Minibinder design against the 8-oxo-dGTP pyrophosphatase MutT

The binder covered a patch of strands, loops and short helical stretches on MutT, a NUDIX-family enzyme from Helcobacillus. This surface mixed methionine, leucine and aromatic side chains with arginines. All structures and binding changes described here came from computer prediction, and none was measured at the bench.

Target sequence (possibly one domain of the protein): MSTPPSPDRVPAFLDALRTHLAAERPWADVPAQDGAVSDSAVLALISGTSLDDAAILIEERAHTMRSQPAQFALPGGRRDPGDATAEATAVRETWEEVGLSADRFTVLGALPPVVLALRDIRVVPVIAWMPSAPASLTLSEAEVHRVLCPPLRGPGSLSDPAVVCWARAMGRSMGEAYDLPQDPDDPDDDAFVWGFTAGLLRRLLAAIDPSLVVEPTEERPVPAYRVWRPAG

Starting binder, 81 residues: SIDAVFKIMDEYDFSFSEISRIVQAVVDYLFEQLENGEMTEEELEEEINKLFDYLEEKYGGEEDFQYFLIEIVFDVLRRLR

Modelled complex:
Amino acid sequence: MSTPPSPDRVPAFLDALRTHLAAERPWADVPAQDGAVSDSAVLALISGTSLDDAAILIEERAHTMRSQPAQFALPGGRRDPGDATAEATAVRETWEEVGLSADRFTVLGALPPVVLALRDIRVVPVIAWMPSAPASLTLSEAEVHRVLCPPLRGPGSLSDPAVVCWARAMGRSMGEAYDLPQDPDDPDDDAFVWGFTAGLLRRLLAAIDPSLVVEPTEERPVPAYRVWRPAG
Amino acid sequence: SIDAVFKIMDEYDFSFSEISRIVQAVVDYLFEQLENGEMTEEELEEEINKLFDYLEEKYGGEEDFQYFLIEIVFDVLRRLR
């Protein structure tokens, strides 16, 4: 039977991050929010052997989804009755959405949950590692439009000052964002990551290495079609 | 008017779950006024900005408020289409 990469293979650049992670978290240990009934988990999958080749997997949600269509997110979803732990939820949803099986990566632990108050949703970020970015994935067309693996360091990365910005929408600053470089010859090829996912990526980068966290110096508008893109 | 809703929200200590329901009801009401022709798009935007200003003033120091604001903005932008 195939097994995940040995924990001994986890590279040293993740040592600091690992000190911030809780071991496997039973769903029973996640405190209930006032009136909330929905628990979710996401998988922050870090690939690579050093900061120079490290990347994080994100997905563009399918344009046909009822909630948050065409937004960039980490793989994940709601707890199912058979999910004993937040880790089990994140791993199952990753398989269902992008076809990446649990034997391809090593779960490192979880960050503290984040609450999305308007939707009464609690999200547990589960952190995992694999030796190199996954190639050739079978995506769920119902849930995922595409996958990106932005690098942590270098030009066009999550730590590139040209990428990091403040999001602007409705005449207001909407927090941190990543305006990822895409093919300039494809007018539909953009990747503007904002909101919950951007905030979580910033927290993850800080836990890996604070030098990866770049303070934004510019505001950029959230592309209107990014919010309004129904599936074809 | 939404000013009356703000007075009620000042008077009671609602949970974030309760605030979320109130805000959704206010947004639903405003879009109903637009659909019925009782409010222009410009007037709707003014009322939405009043709502945002109130929420930022009252809850801007709360943990996760930015995510709360973002979710409201998503709902408003979706419905203006």

The binder's helix 4 lay along the target's L118, M170, M174 and W194, while helix 3 faced R172 and helix 2 met A117 and L118. Changes always refer to binder residues. Each round modified the current lead, initially the starting design, and was compared with it.

Round 1. E56I+I70L replaced a helix 3 glutamate salt-bridged to the target's R172 and a helix 4 isoleucine resting on its M174, W194 and G195. The variant ranked worse and was dropped. No reliable pose emerged. Isoleucine cannot pair with arginine's charge, a plausible cost, although the altered branching at position 70 may also have mattered.

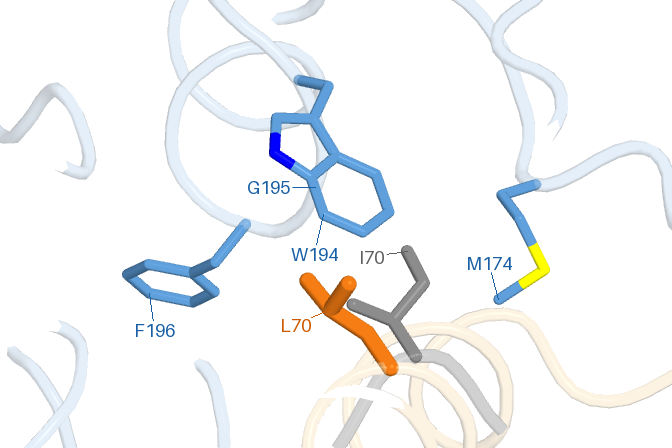
I70L near the target's M174, W194 and G195, with the old side chain gray, the new one orange and target residues blue. Only one of the repeated predictions is pictured each time, with dashes for its possible hydrogen bonds; a bond that most other predictions lack is treated as absent in the text.

Round 2. S20A+I70K changed the same isoleucine, along with a helix 2 serine that touched the target's L118 and hydrogen-bonded to its backbone. The ranking was about level, so the lead stayed. A20 only grazed target A117 and L118, K70 kept W194 and G195, and binder E71 lost its packing against target R119. Lysine's long hydrocarbon stem probably stood in for part of the isoleucine.

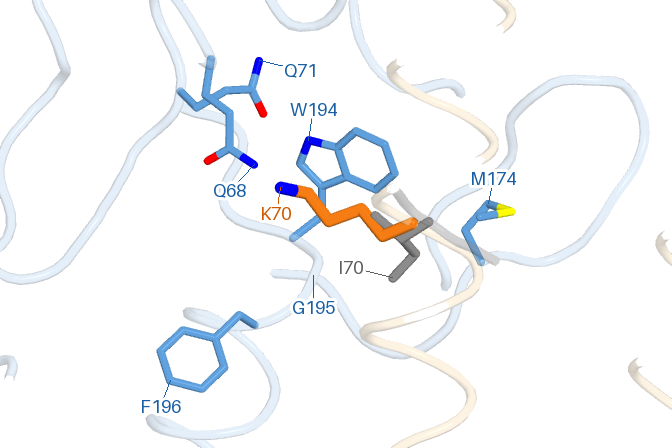
I70K beside the target's Q68, M174, W194 and G195.

Round 3. E71S+V73I altered two helix 4 residues: the glutamate lay against the target's L118 and R119, the valine against its M170 and M174. The score hardly distinguished this variant from the current lead, which was retained. S71 merely brushed R119, while I73 reached both methionines. That flexible, nonpolar pair seemed able to accommodate an extra methyl group.

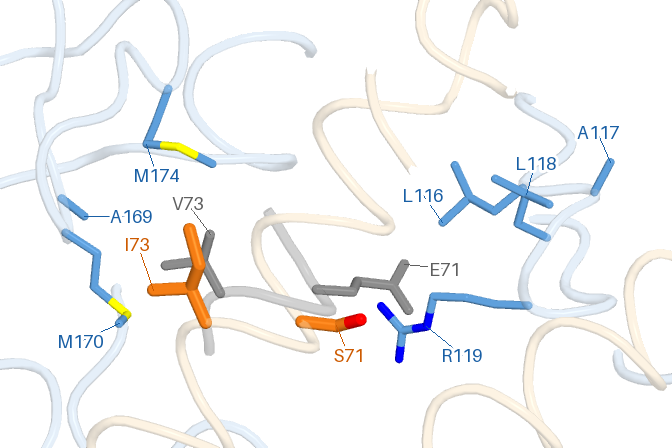
E71S+V73I with the target's L118, R119, M170 and M174.

Round 4. F52R+R78Q exchanged a helix 3 phenylalanine in contact with the target's M170 and R172, and a helix 4 arginine leaning on its W228. The result was inferior by the score and was set aside. The complex could not be modelled confidently. A positive charge next to R172 may have been repelled, though the shorter side chain at 78 could have shared the blame.

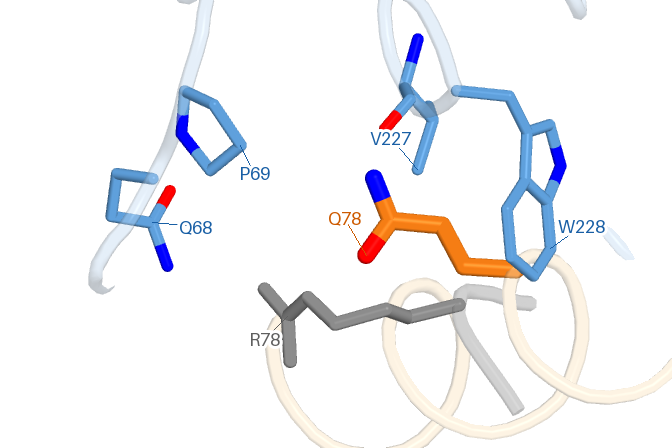
R78Q near the target's V227 and W228, with the variant laid onto the earlier design's pose.

Round 5. F52L+I70K revisited the phenylalanine on the target's M170 and R172 and the isoleucine on its M174, W194 and G195. This pair ranked better and became the current lead. L52 touched only R172, and K70 added a hydrogen bond to target Q68 while keeping W194 and G195. Binder N49 gained a hydrogen bond to R172, and binder Q66 lost its packing on M174. The smaller leucine perhaps let polar partners settle around R172. I70K had brought no gain alongside S20A, but neither change was tested alone.

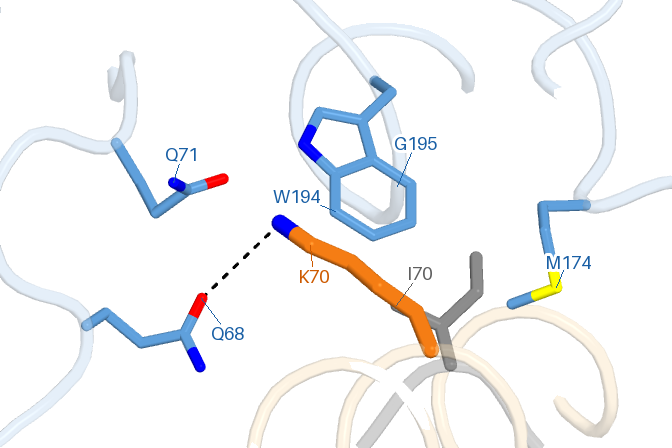
I70K among the target's Q68, Q71, W194 and G195.

Round 6. D53L+V73I replaced a helix 3 aspartate salt-bridged to the target's R172 and the valine between its M170 and M174. The design ranked far worse, had no dependable pose and was discarded. Because V73I had been tolerated in round 3, albeit in another background, the lost charge at 53 was the likelier cause.

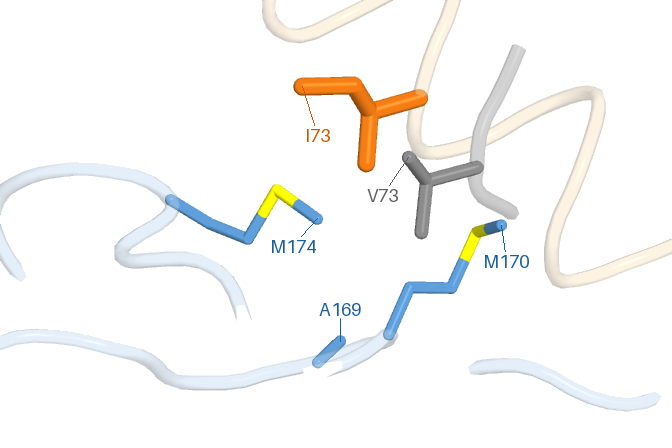
V73I next to the target's A169, M170 and M174.

Round 7. E56M+R78L took out the glutamate paired with the target's R172 and the arginine now lying against its W228 and R229. By the score, the variant was inferior, and the lead stood. M56 found no lasting partner. L78 nestled against target V227 and W228 and formed a backbone-to-backbone hydrogen bond with V227, while binder Y67 lost target L116. As in round 1, a nonpolar residue at 56 accompanied a decline, suggesting that the salt bridge mattered.

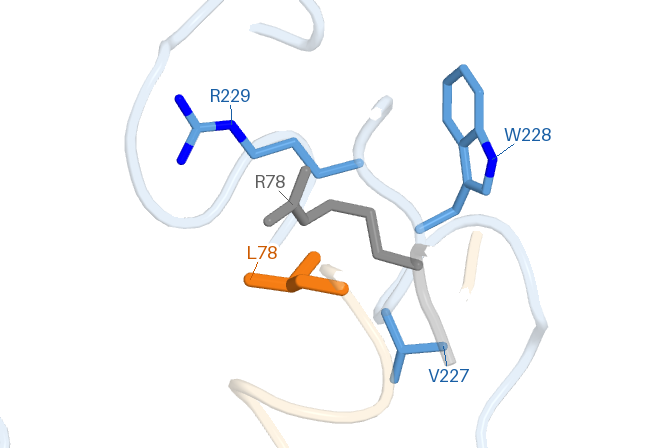
R78L by the target's V227, W228 and R229.

Round 8. D53E+E71K changed the aspartate bound to the target's R172 and a glutamate that, in the current lead, salt-bridged target R119, touched L118 and hydrogen-bonded to Q68. It ranked far worse and was not kept. Its placement on the target was uncertain. Lysine would set like charges together at R119, and the longer acid at 53 may have fitted R172 poorly; the two effects could not be separated.

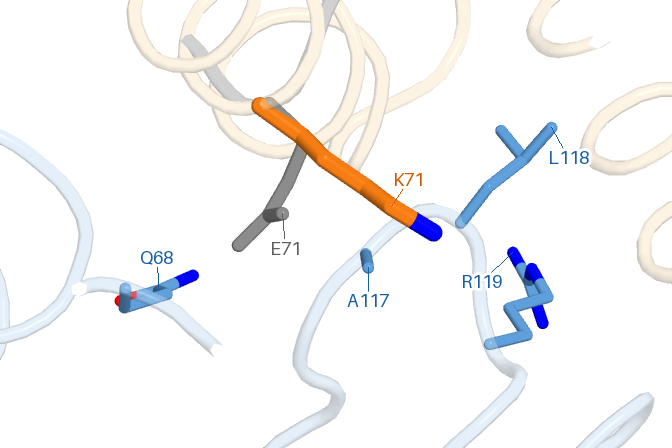
E71K facing the target's Q68, L118 and R119.

Round 9. L69E+E71D altered a helix 4 leucine resting on the target's M174 and the same glutamate at its Q68, L118 and R119. The variant proved superior by the score and took over as the lead. E69 still lay against M174 and added a salt bridge to R172. D71 held the R119 salt bridge while giving up Q68 and L118. The additional acid at R172 was an appealing explanation, since glutamate offers both a nonpolar stem and a charged tip, but its contribution was not isolated.

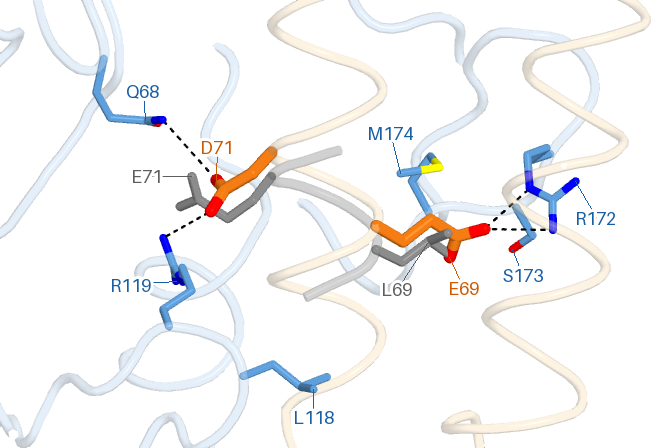
L69E+E71D with the target's R119, R172 and M174.

Round 10. L52Q+R81D replaced the leucine against the target's R172 and the binder's terminal arginine, which only skimmed target R229 and P230. The ranking was far worse, with no trustworthy pose, and both changes were abandoned. Glutamine may have been a poor substitute for nonpolar packing on the arginine's stem, although the charge reversal at 81 could also have contributed.

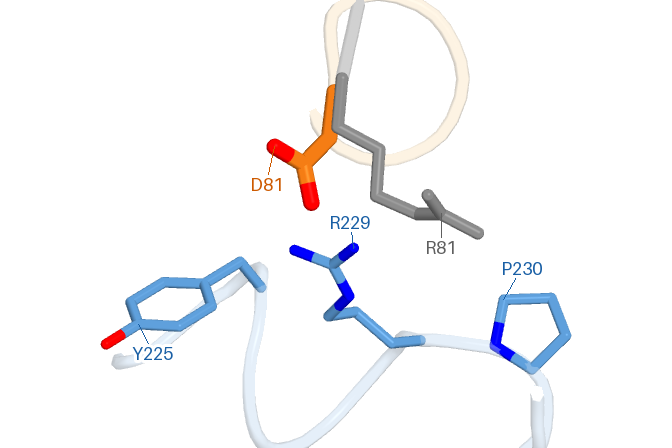
R81D near the target's R229 and P230, with the variant overlaid on the earlier design's pose.

Round 11. L52K+L77F changed that leucine at the target's R172 and a helix 4 leucine touching its M170. The current lead survived, as this design ranked far worse. No convincing complex was predicted. Arginine, glutamine and lysine at 52 had all appeared in poorer variants, consistent with a preference for a nonpolar residue there, though the phenylalanine might also have crowded M170.

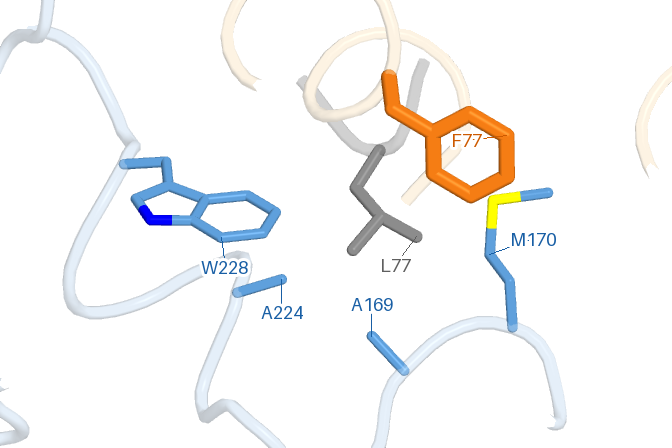
L77F near the target's M170, A224 and W228, with the variant placed on the earlier design's pose.

Round 12. Y67F+E69S altered a helix 4 tyrosine lying on the target's L116, G195 and F196, and the glutamate that engaged its R172 and M174. The variant was far inferior by the score and went no further. F67 kept the tyrosine's partners and added target V114, and binder E63 gained a salt bridge to target R203. S69, however, scarcely reached M174 and lost R172. Serine offered neither leucine's packing nor glutamate's charge, which probably outweighed the gains, though the missing tyrosine hydroxyl could not be ruled out.

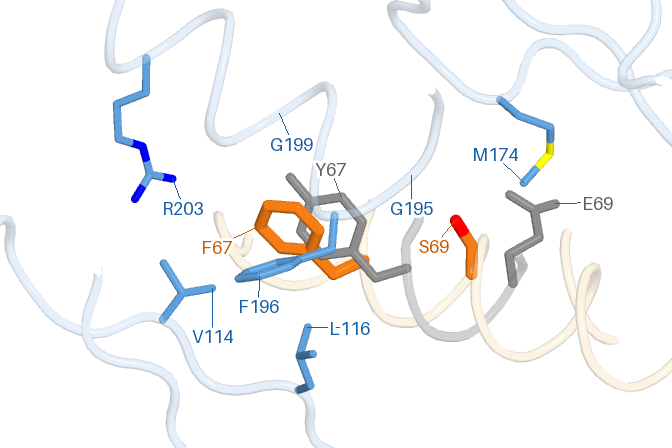
Y67F+E69S with the target's V114, L116, M174, G195 and F196.

Round 13. D64W+R81I replaced a loop aspartate in faint contact with the target's V115 and the terminal arginine at the edge of its R229 and P230. It ranked far worse and was rejected. The prediction gave no firm pose, and such light original contacts did not explain so large a drop.

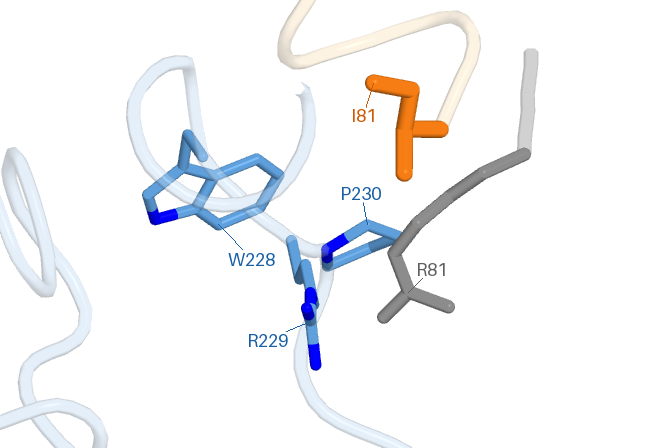
R81I beside the target's W228, R229 and P230.

Round 14. N49L+V76F exchanged a helix 3 asparagine hydrogen-bonded to the target's R172 and a helix 4 valine touching its M170. The variant ranked about the same, leaving the lead in place. Both new side chains rested on M170, while the hydrogen bond disappeared and binder E45 lost contact with M170. The added nonpolar contact may simply have balanced those losses.

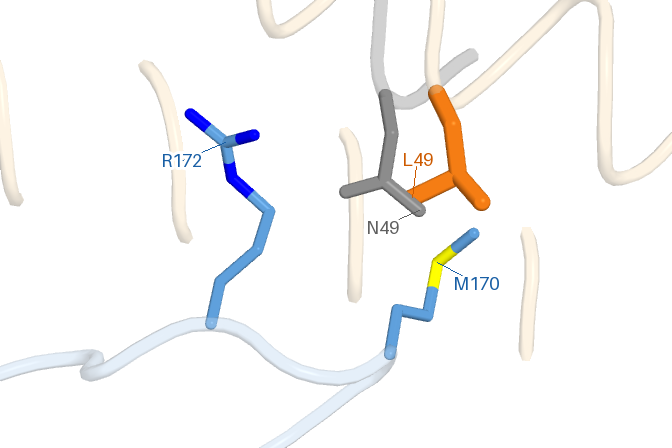
N49L near the target's M170 and R172.

Round 15. S20P+Q24N changed two helix 2 residues: the serine by now only grazed the target's L118, and the glutamine had no consistent partner. This design ranked far better and became the lead. P20 sat against target A117, and N24 lightly touched L118. Elsewhere, binder N49 gained packing against target R172, and binder D64 against V114. Proline's rigid ring may have adjusted the helix and the binder's seating, but these modest contacts did not fully explain the gain, and neither change could be credited alone.

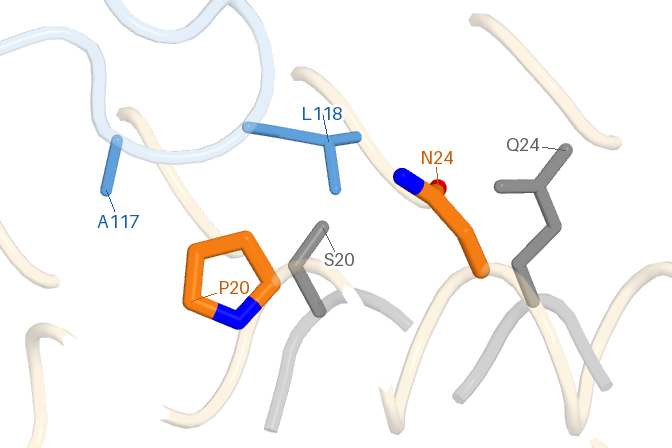
S20P+Q24N by the target's A117 and L118.

The best design carried S20P+Q24N+F52L+L69E+I70K+E71D. It ranked far better than the start, and its interface was predicted with confidence.

Final binder: SIDAVFKIMDEYDFSFSEIPRIVNAVVDYLFEQLENGEMTEEELEEEINKLLDYLEEKYGGEEDFQYFEKDIVFDVLRRLR

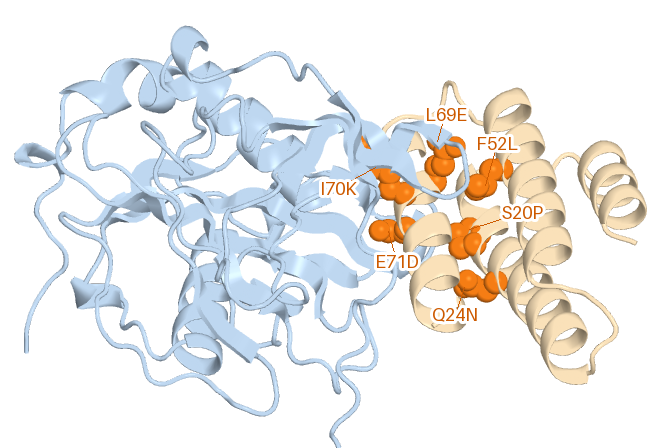
The final complex, with the target pale blue, the binder pale orange and side chains that differ from the start as orange spheres.

Overall, the predictions favored acids around the target's arginines: binder D53, E56 and E69 at R172, and D71 at R119. They favored a nonpolar residue at 52 against R172, with leucine in the best design and N49 hydrogen-bonding nearby. Helix 4 supplied most of the modelled packing, with binder Y67 on target V114, L116 and F196, F68 and I72 on L118, V73 and V76 on M170, and F74 on W194. The long lysine at 70 combined contact with W194 and a hydrogen bond to the backbone of target M174. On helix 2, the favored pair was P20 and N24, beside target A117 and L118.

The predictions argued against nonpolar replacements at 53 or 56, polar or basic residues at 52, a positive charge at 71 and a short serine at 69. Even the lightly engaged R81 was replaced only in much poorer designs. Since all changes came in pairs, each of these preferences remained an inference.